# Editing a nanobody against a bacterial ACT domain-containing protein

The surface this nanobody covers on its target, a bacterial ACT domain-containing protein, has a helix running beside a strand. The helix mixes small and hydrophobic side chains with charged ones, and the strand leads toward an acidic C-terminal tail.

Target sequence: MIAEPAAKPRTIVVRYEHAIDALDRVASILRRQRVRAEAFTAVASHDRATVQATIMFDSTDKTAARIVALLGRQVGVLAVEDWTSQTEDEADNGDDDSRL

Starting nanobody: QVKLEESGGGLVQAGGSLRLSCAASERLSDSSSVAWFRQAPGAEREFVAVILLRADITYYADSVKGRFTISRDNAKVTVYLQMNNLKREDTAVYFCAVGRRSLVTLKAELYKYWGQGTQVTVSS

All structures and binding effects described here come from prediction, not experiment. Residues are numbered sequentially along each chain, without an antibody numbering scheme.

At the start, the binder's CDR2 loop lies along the helix, which includes target Asp61 to Arg73. CDR3 meets both the helix and the strand, around target Leu78 to Asp82. Each round edits the template, meaning the best design so far, and is judged against it.

## Round 1: isoleucine 57 to tyrosine

Tyrosine at binder position 57 makes predicted binding stronger. In CDR2, Ile57 rests only against target Ala65, whereas Tyr57 also reaches Arg66 and Ala69. Alanines leave room on a helix face, and a broad ring probably covers that shallow patch better. Binder Ala55 also gains contact with target Asp61. Tyr57 joins the template.

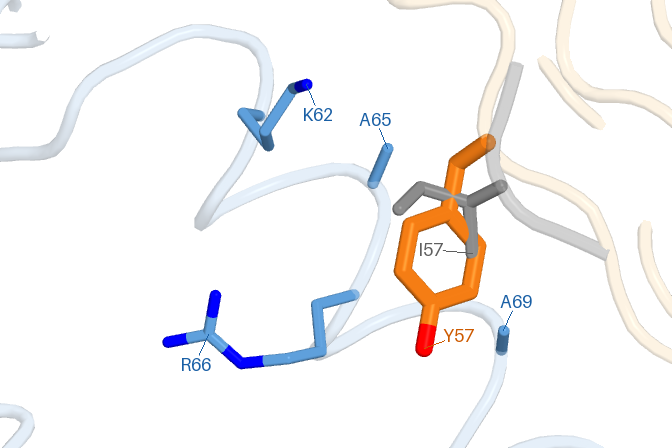
Isoleucine 57 to tyrosine, with the old side chain gray, the new one orange, and target Lys62, Ala65, Arg66 and Ala69 blue. Throughout, dashed lines are the polar contacts of just the one model drawn; only those that persist from model to model count as bonds in the text.

## Round 2: glutamate 26 to leucine, threonine 105 to isoleucine, tyrosine 113 to valine

Together these edits underperform badly in silico, leaving no reliable binding geometry. In the template, Glu26 in CDR1 has no lasting target contact, and Tyr113 in CDR3 leans on target Leu100. Thr105, also in CDR3, hydrogen-bonds to the backbone of target Leu78 and touches Ala79. Isoleucine's side chain cannot make that bond, a plausible cause that this round does not isolate.

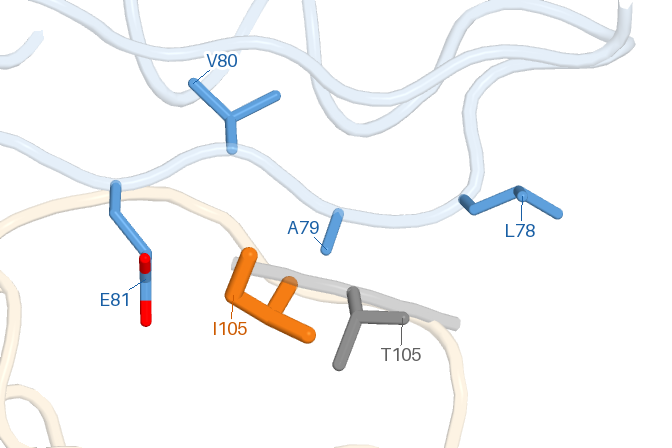
Threonine 105 to isoleucine, beside target Leu78, Ala79, Val80 and Glu81.

## Round 3: leucine 28 to isoleucine

With isoleucine at 28, the binder outperforms the template in silico. Leu28 in CDR1 sits against target Leu100, which Ile28 only grazes. Elsewhere, framework Lys65 is no longer close to target Arg73. That may ease repulsion between positive charges, but the contacts offer no clear explanation. Ile28 is carried forward.

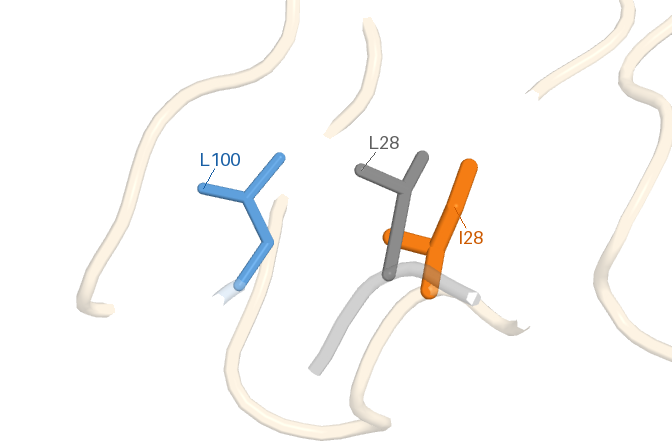
Leucine 28 to isoleucine, near target Leu100.

## Round 4: threonine 105 to valine

Predicted binding is much weaker with valine at 105, and the binder cannot be placed with confidence. Valine has nearly threonine's shape but swaps its hydroxyl for a methyl. This single edit therefore suggests that the hydrogen bond to target Leu78's backbone is important, which also fits round 2. Thr105 stays.

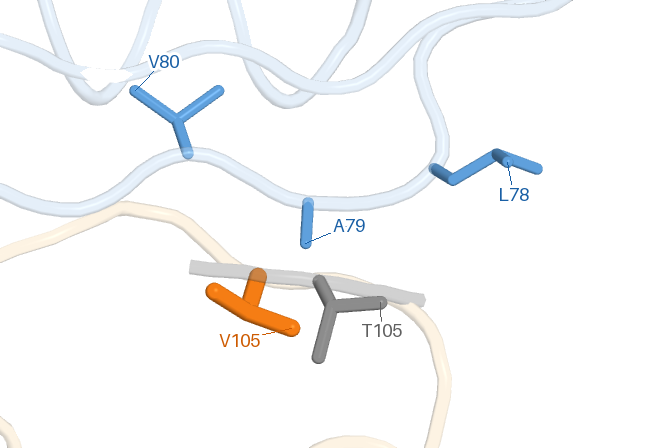
Threonine 105 to valine, beside target Leu78, Ala79 and Val80.

## Round 5: isoleucine 28 to aspartate, serine 31 to phenylalanine, serine 102 to phenylalanine

This combination falls far short of the template in silico, with no dependable complex. In CDR1, Ile28 and Ser31 brush target Leu100 and Ser85, respectively. Ser102 in CDR3 lies lightly against target Val68 and Val80 to Asp82. A ring there might crowd the strand, and aspartate might be repelled by the acidic tail, but the effects cannot be separated.

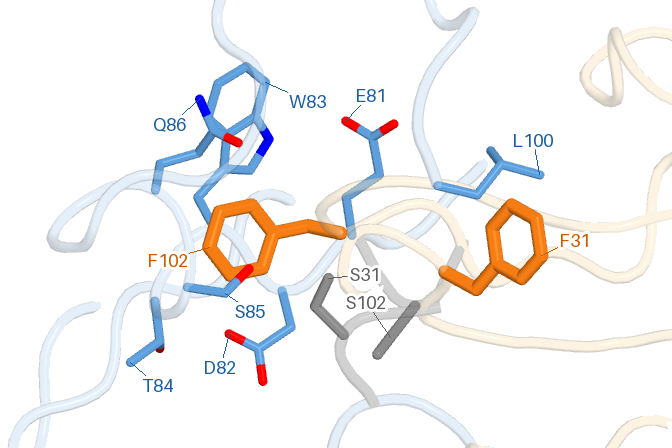
Serine 102 to phenylalanine and serine 31 to phenylalanine, with target Glu81 to Gln86 and Leu100.

## Round 6: alanine 55 to threonine, tyrosine 57 to leucine, tyrosine 113 to leucine

The three edits sharply weaken predicted binding, and the binder's position becomes uncertain. The template's Ala55 fits against target Asp61 and Lys62, Tyr57 covers the helix, and Tyr113 meets target Asp97 and Leu100. Added bulk at 55 or the loss of either ring could be responsible.

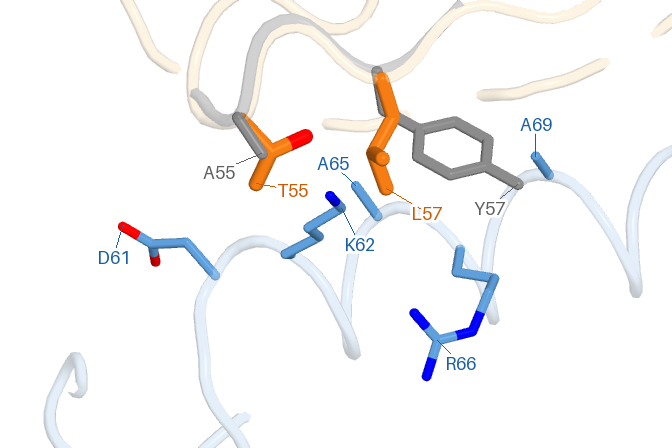
Tyrosine 57 to leucine and alanine 55 to threonine, with target Asp61, Lys62, Ala65, Arg66 and Ala69.

## Round 7: alanine 55 to glycine

Glycine at 55 underperforms by a wide margin in silico. Where Ala55 nestles against target Asp61 and Lys62, Gly55 only skims those residues and Ala65. Removing the methyl probably loosens the fit and makes CDR2 more flexible, so the template keeps alanine.

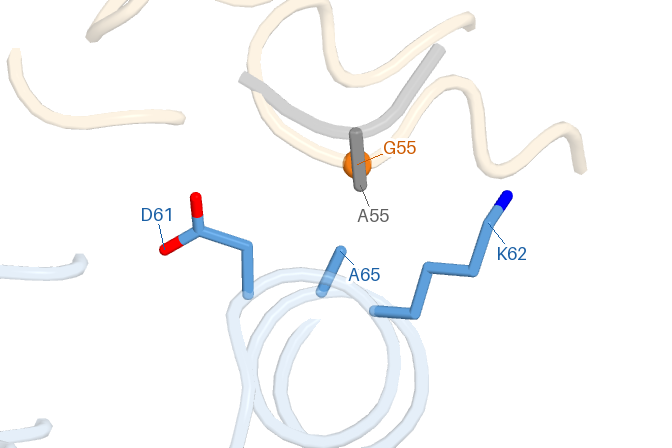
Alanine 55 to glycine, near target Asp61, Lys62 and Ala65.

## Round 8: tyrosine 57 to glutamine

Glutamine at 57 leaves predicted binding far weaker, without a trustworthy arrangement of the chains. A flexible polar side chain seems a poor substitute for a ring lying over target Ala65, Arg66 and Ala69. Even the starting isoleucine offers some hydrophobic cover here.

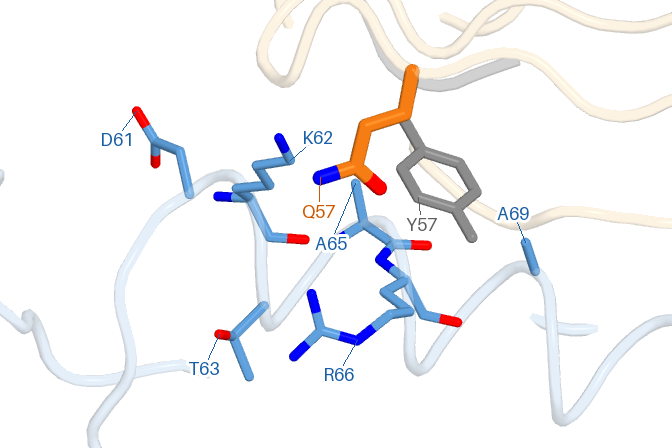
Tyrosine 57 to glutamine, with target Asp61, Lys62, Ala65, Arg66 and Ala69.

## Round 9: arginine 54 to valine, valine 104 to phenylalanine, tyrosine 113 to arginine

Predicted binding is stronger with this trio. In CDR3, Phe104 keeps valine's contacts with target Val68 and Gly72 and its backbone hydrogen bond to Val80, while adding Ala69 and Arg73. Glycine has no side chain, so Gly72 plausibly makes room for the ring.

In CDR2, Val54 touches target Asp61 as arginine does, although binder Ala55 loses that contact. Arg113 gives up tyrosine's contacts with target Asp97 and Leu100 and finds no stable partner. This round cannot divide the credit, and all three edits enter the template.

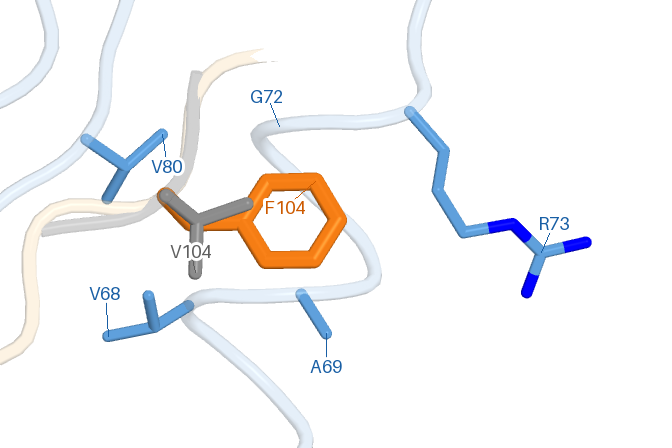
Valine 104 to phenylalanine, with target Val68, Ala69, Gly72, Arg73 and Val80.

## Round 10: isoleucine 28 to aspartate, aspartate 30 to glycine, tyrosine 57 to lysine

These edits underperform heavily in silico and yield no convincing complex. Neither CDR1 position holds a regular target contact in this template. Lysine at 57 would remove the ring and bring positive charge near target Arg66, making it the likeliest cause, though the CDR1 edits could disturb their loop.

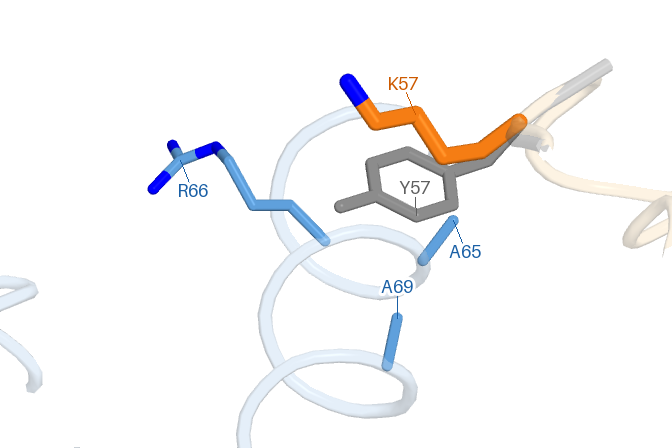
Tyrosine 57 to lysine, near target Ala65, Arg66 and Ala69.

## Round 11: arginine 100 to glutamine

With glutamine at 100, predicted binding is essentially unchanged. Arg100 in CDR3 lies against target Asp97, while Gln100 makes only glancing contact with Glu81 and Asp95. Positive charge here apparently adds little, despite the acidic surroundings. The template retains Arg100.

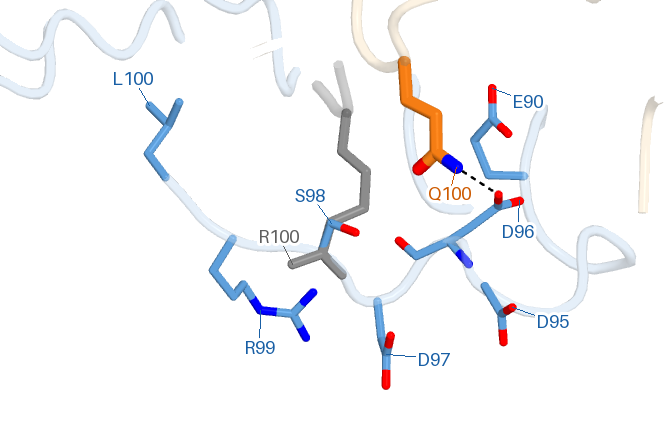
Arginine 100 to glutamine, near target Glu90 and Asp95 to Leu100.

## Round 12: phenylalanine 104 to isoleucine

Isoleucine at 104 makes predicted binding much weaker, and no well-defined placement emerges. It is hydrophobic, but its short, branched shape probably cannot match the ring's reach across target Val68, Ala69, Gly72 and Arg73.

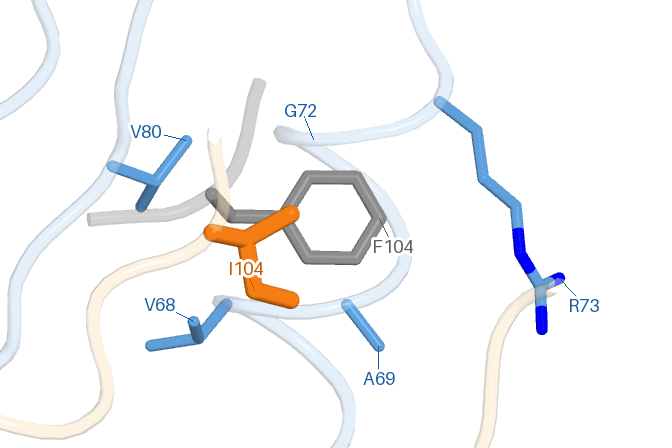
Phenylalanine 104 to isoleucine, with target Val68, Ala69, Gly72, Arg73 and Val80.

## Round 13: phenylalanine 104 to valine

Valine at 104 underperforms greatly in silico. It still touches target Val68 and Gly72 and keeps the backbone bond to Val80, but loses Ala69 and Arg73. The binder shifts, with its Leu110 leaving target Leu78 and its Lys112 meeting target Asp97. This isolated reversal supports the ring as a contributor in round 9. The contacts do not explain why valine keeps a defined placement when isoleucine does not.

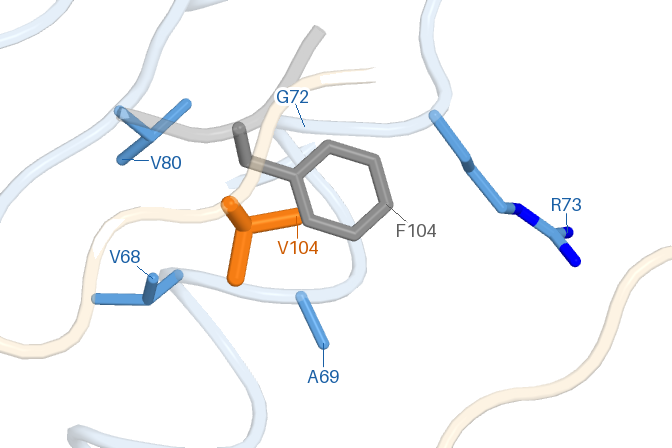
Phenylalanine 104 to valine, with target Val68, Ala69, Gly72, Arg73 and Val80.

## Round 14: tyrosine 59 to arginine

Predicted binding becomes far weaker with arginine at 59, and the complex is left unresolved. Tyr59 in CDR2 rests against target Arg73, and aromatic rings pair well with arginine's flat, charged end. The edit probably trades that fit for repulsion.

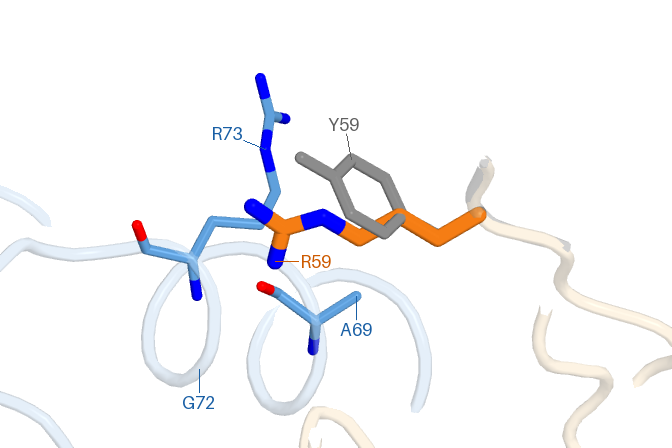
Tyrosine 59 to arginine, near target Ala69, Gly72 and Arg73.

## Round 15: aspartate 30 to tyrosine, tyrosine 59 to aspartate, arginine 113 to lysine

This set underperforms severely in silico, with no credible docking position. The template's Asp30 and Arg113 lack persistent target contacts, so suspicion falls on position 59. Aspartate could attract target Arg73 but lacks tyrosine's reach and surface. Opposite charge may not be enough, although the accompanying edits leave that uncertain.

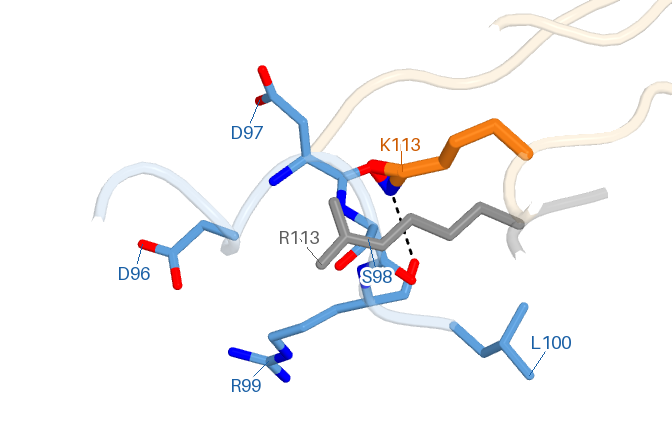
Arginine 113 to lysine, near target Asp96 to Leu100.

## Round 16: valine 54 to arginine, phenylalanine 104 to valine, leucine 110 to glycine

Predicted binding is weaker with these edits. Arg54 keeps the contact with target Asp61, and binder Ala55 regains it as the binder shifts. Val104 again loses target Ala69 and Arg73. In CDR3, Leu110 lies against target Leu78, whereas Gly110 just brushes Arg99. Lost hydrophobic contact plausibly explains the decline, but not why it is milder than with Val104 alone.

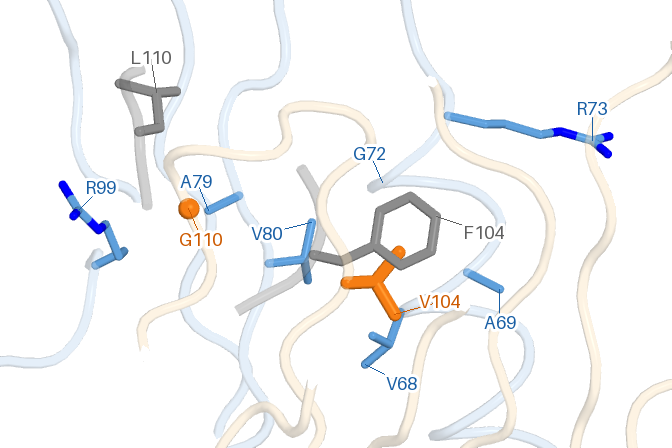
Phenylalanine 104 to valine and leucine 110 to glycine, with target Val68, Ala69, Gly72, Arg73, Ala79, Val80 and Arg99.

## Round 17: arginine 101 to methionine

Methionine at 101 gives much weaker predicted binding and no reliable placement. Arg101 in CDR3 lies against target Glu81 and Trp83 and makes a backbone hydrogen bond to Asp82. Methionine could in principle keep that bond, so the loss suggests that arginine's side chain matters, perhaps because its charge suits both the acid and the indole ring.

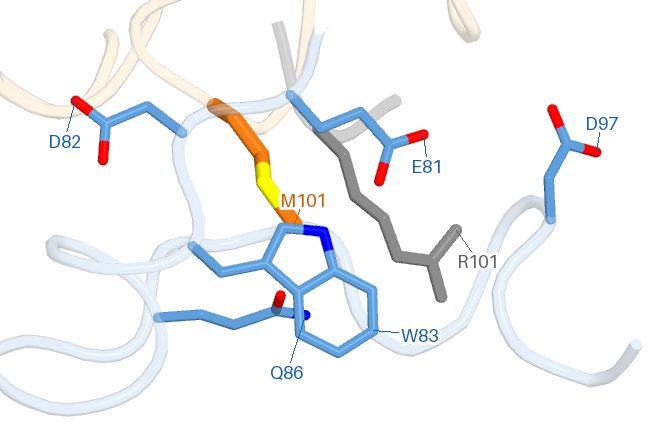
Arginine 101 to methionine, with target Glu81, Asp82, Trp83, Gln86 and Asp97.

## The final design

The best design is the template from round 9. It carries leucine 28 to isoleucine, arginine 54 to valine, isoleucine 57 to tyrosine, valine 104 to phenylalanine and tyrosine 113 to arginine. Its predicted binding is far stronger than that of the starting nanobody, and its interface is modelled with confidence.

Final nanobody: QVKLEESGGGLVQAGGSLRLSCAASERISDSSSVAWFRQAPGAEREFVAVILLVADYTYYADSVKGRFTISRDNAKVTVYLQMNNLKREDTAVYFCAVGRRSLFTLKAELYKRWGQGTQVTVSS

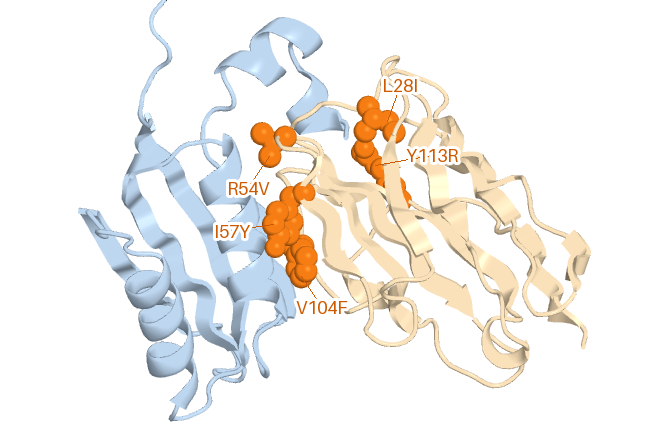
The final complex, with the target pale blue, the binder pale orange and side chains that differ from the start as orange spheres.

## What this target wants from a binder

Along the helix, the predictions favor aromatic side chains: binder Tyr57 over target Ala65, Arg66 and Ala69, Phe104 across Val68, Ala69, Gly72 and Arg73, and Tyr59 against Arg73. Alanine is favored at binder position 55, beside Leu52 and Val54, which also touch the helix.

Along the strand, they favor specific polar chemistry. Binder Thr105 offers a hydroxyl to target Leu78's backbone, and Arg101 sits against Glu81 and Trp83. Backbone bonds from binder positions 101 and 104 hold CDR3 to target Asp82 and Val80. Binder Leu103, Lys107 and Leu110 add contacts, though none is tested alone.

Tail contacts appear less important, since binder position 100 tolerates glutamine and Arg113 needs no partner. The predictions argue against glycine at 55, glutamine at 57, arginine at 59, branched aliphatic replacements for the ring at 104, and purely hydrophobic replacements at 101 or 105.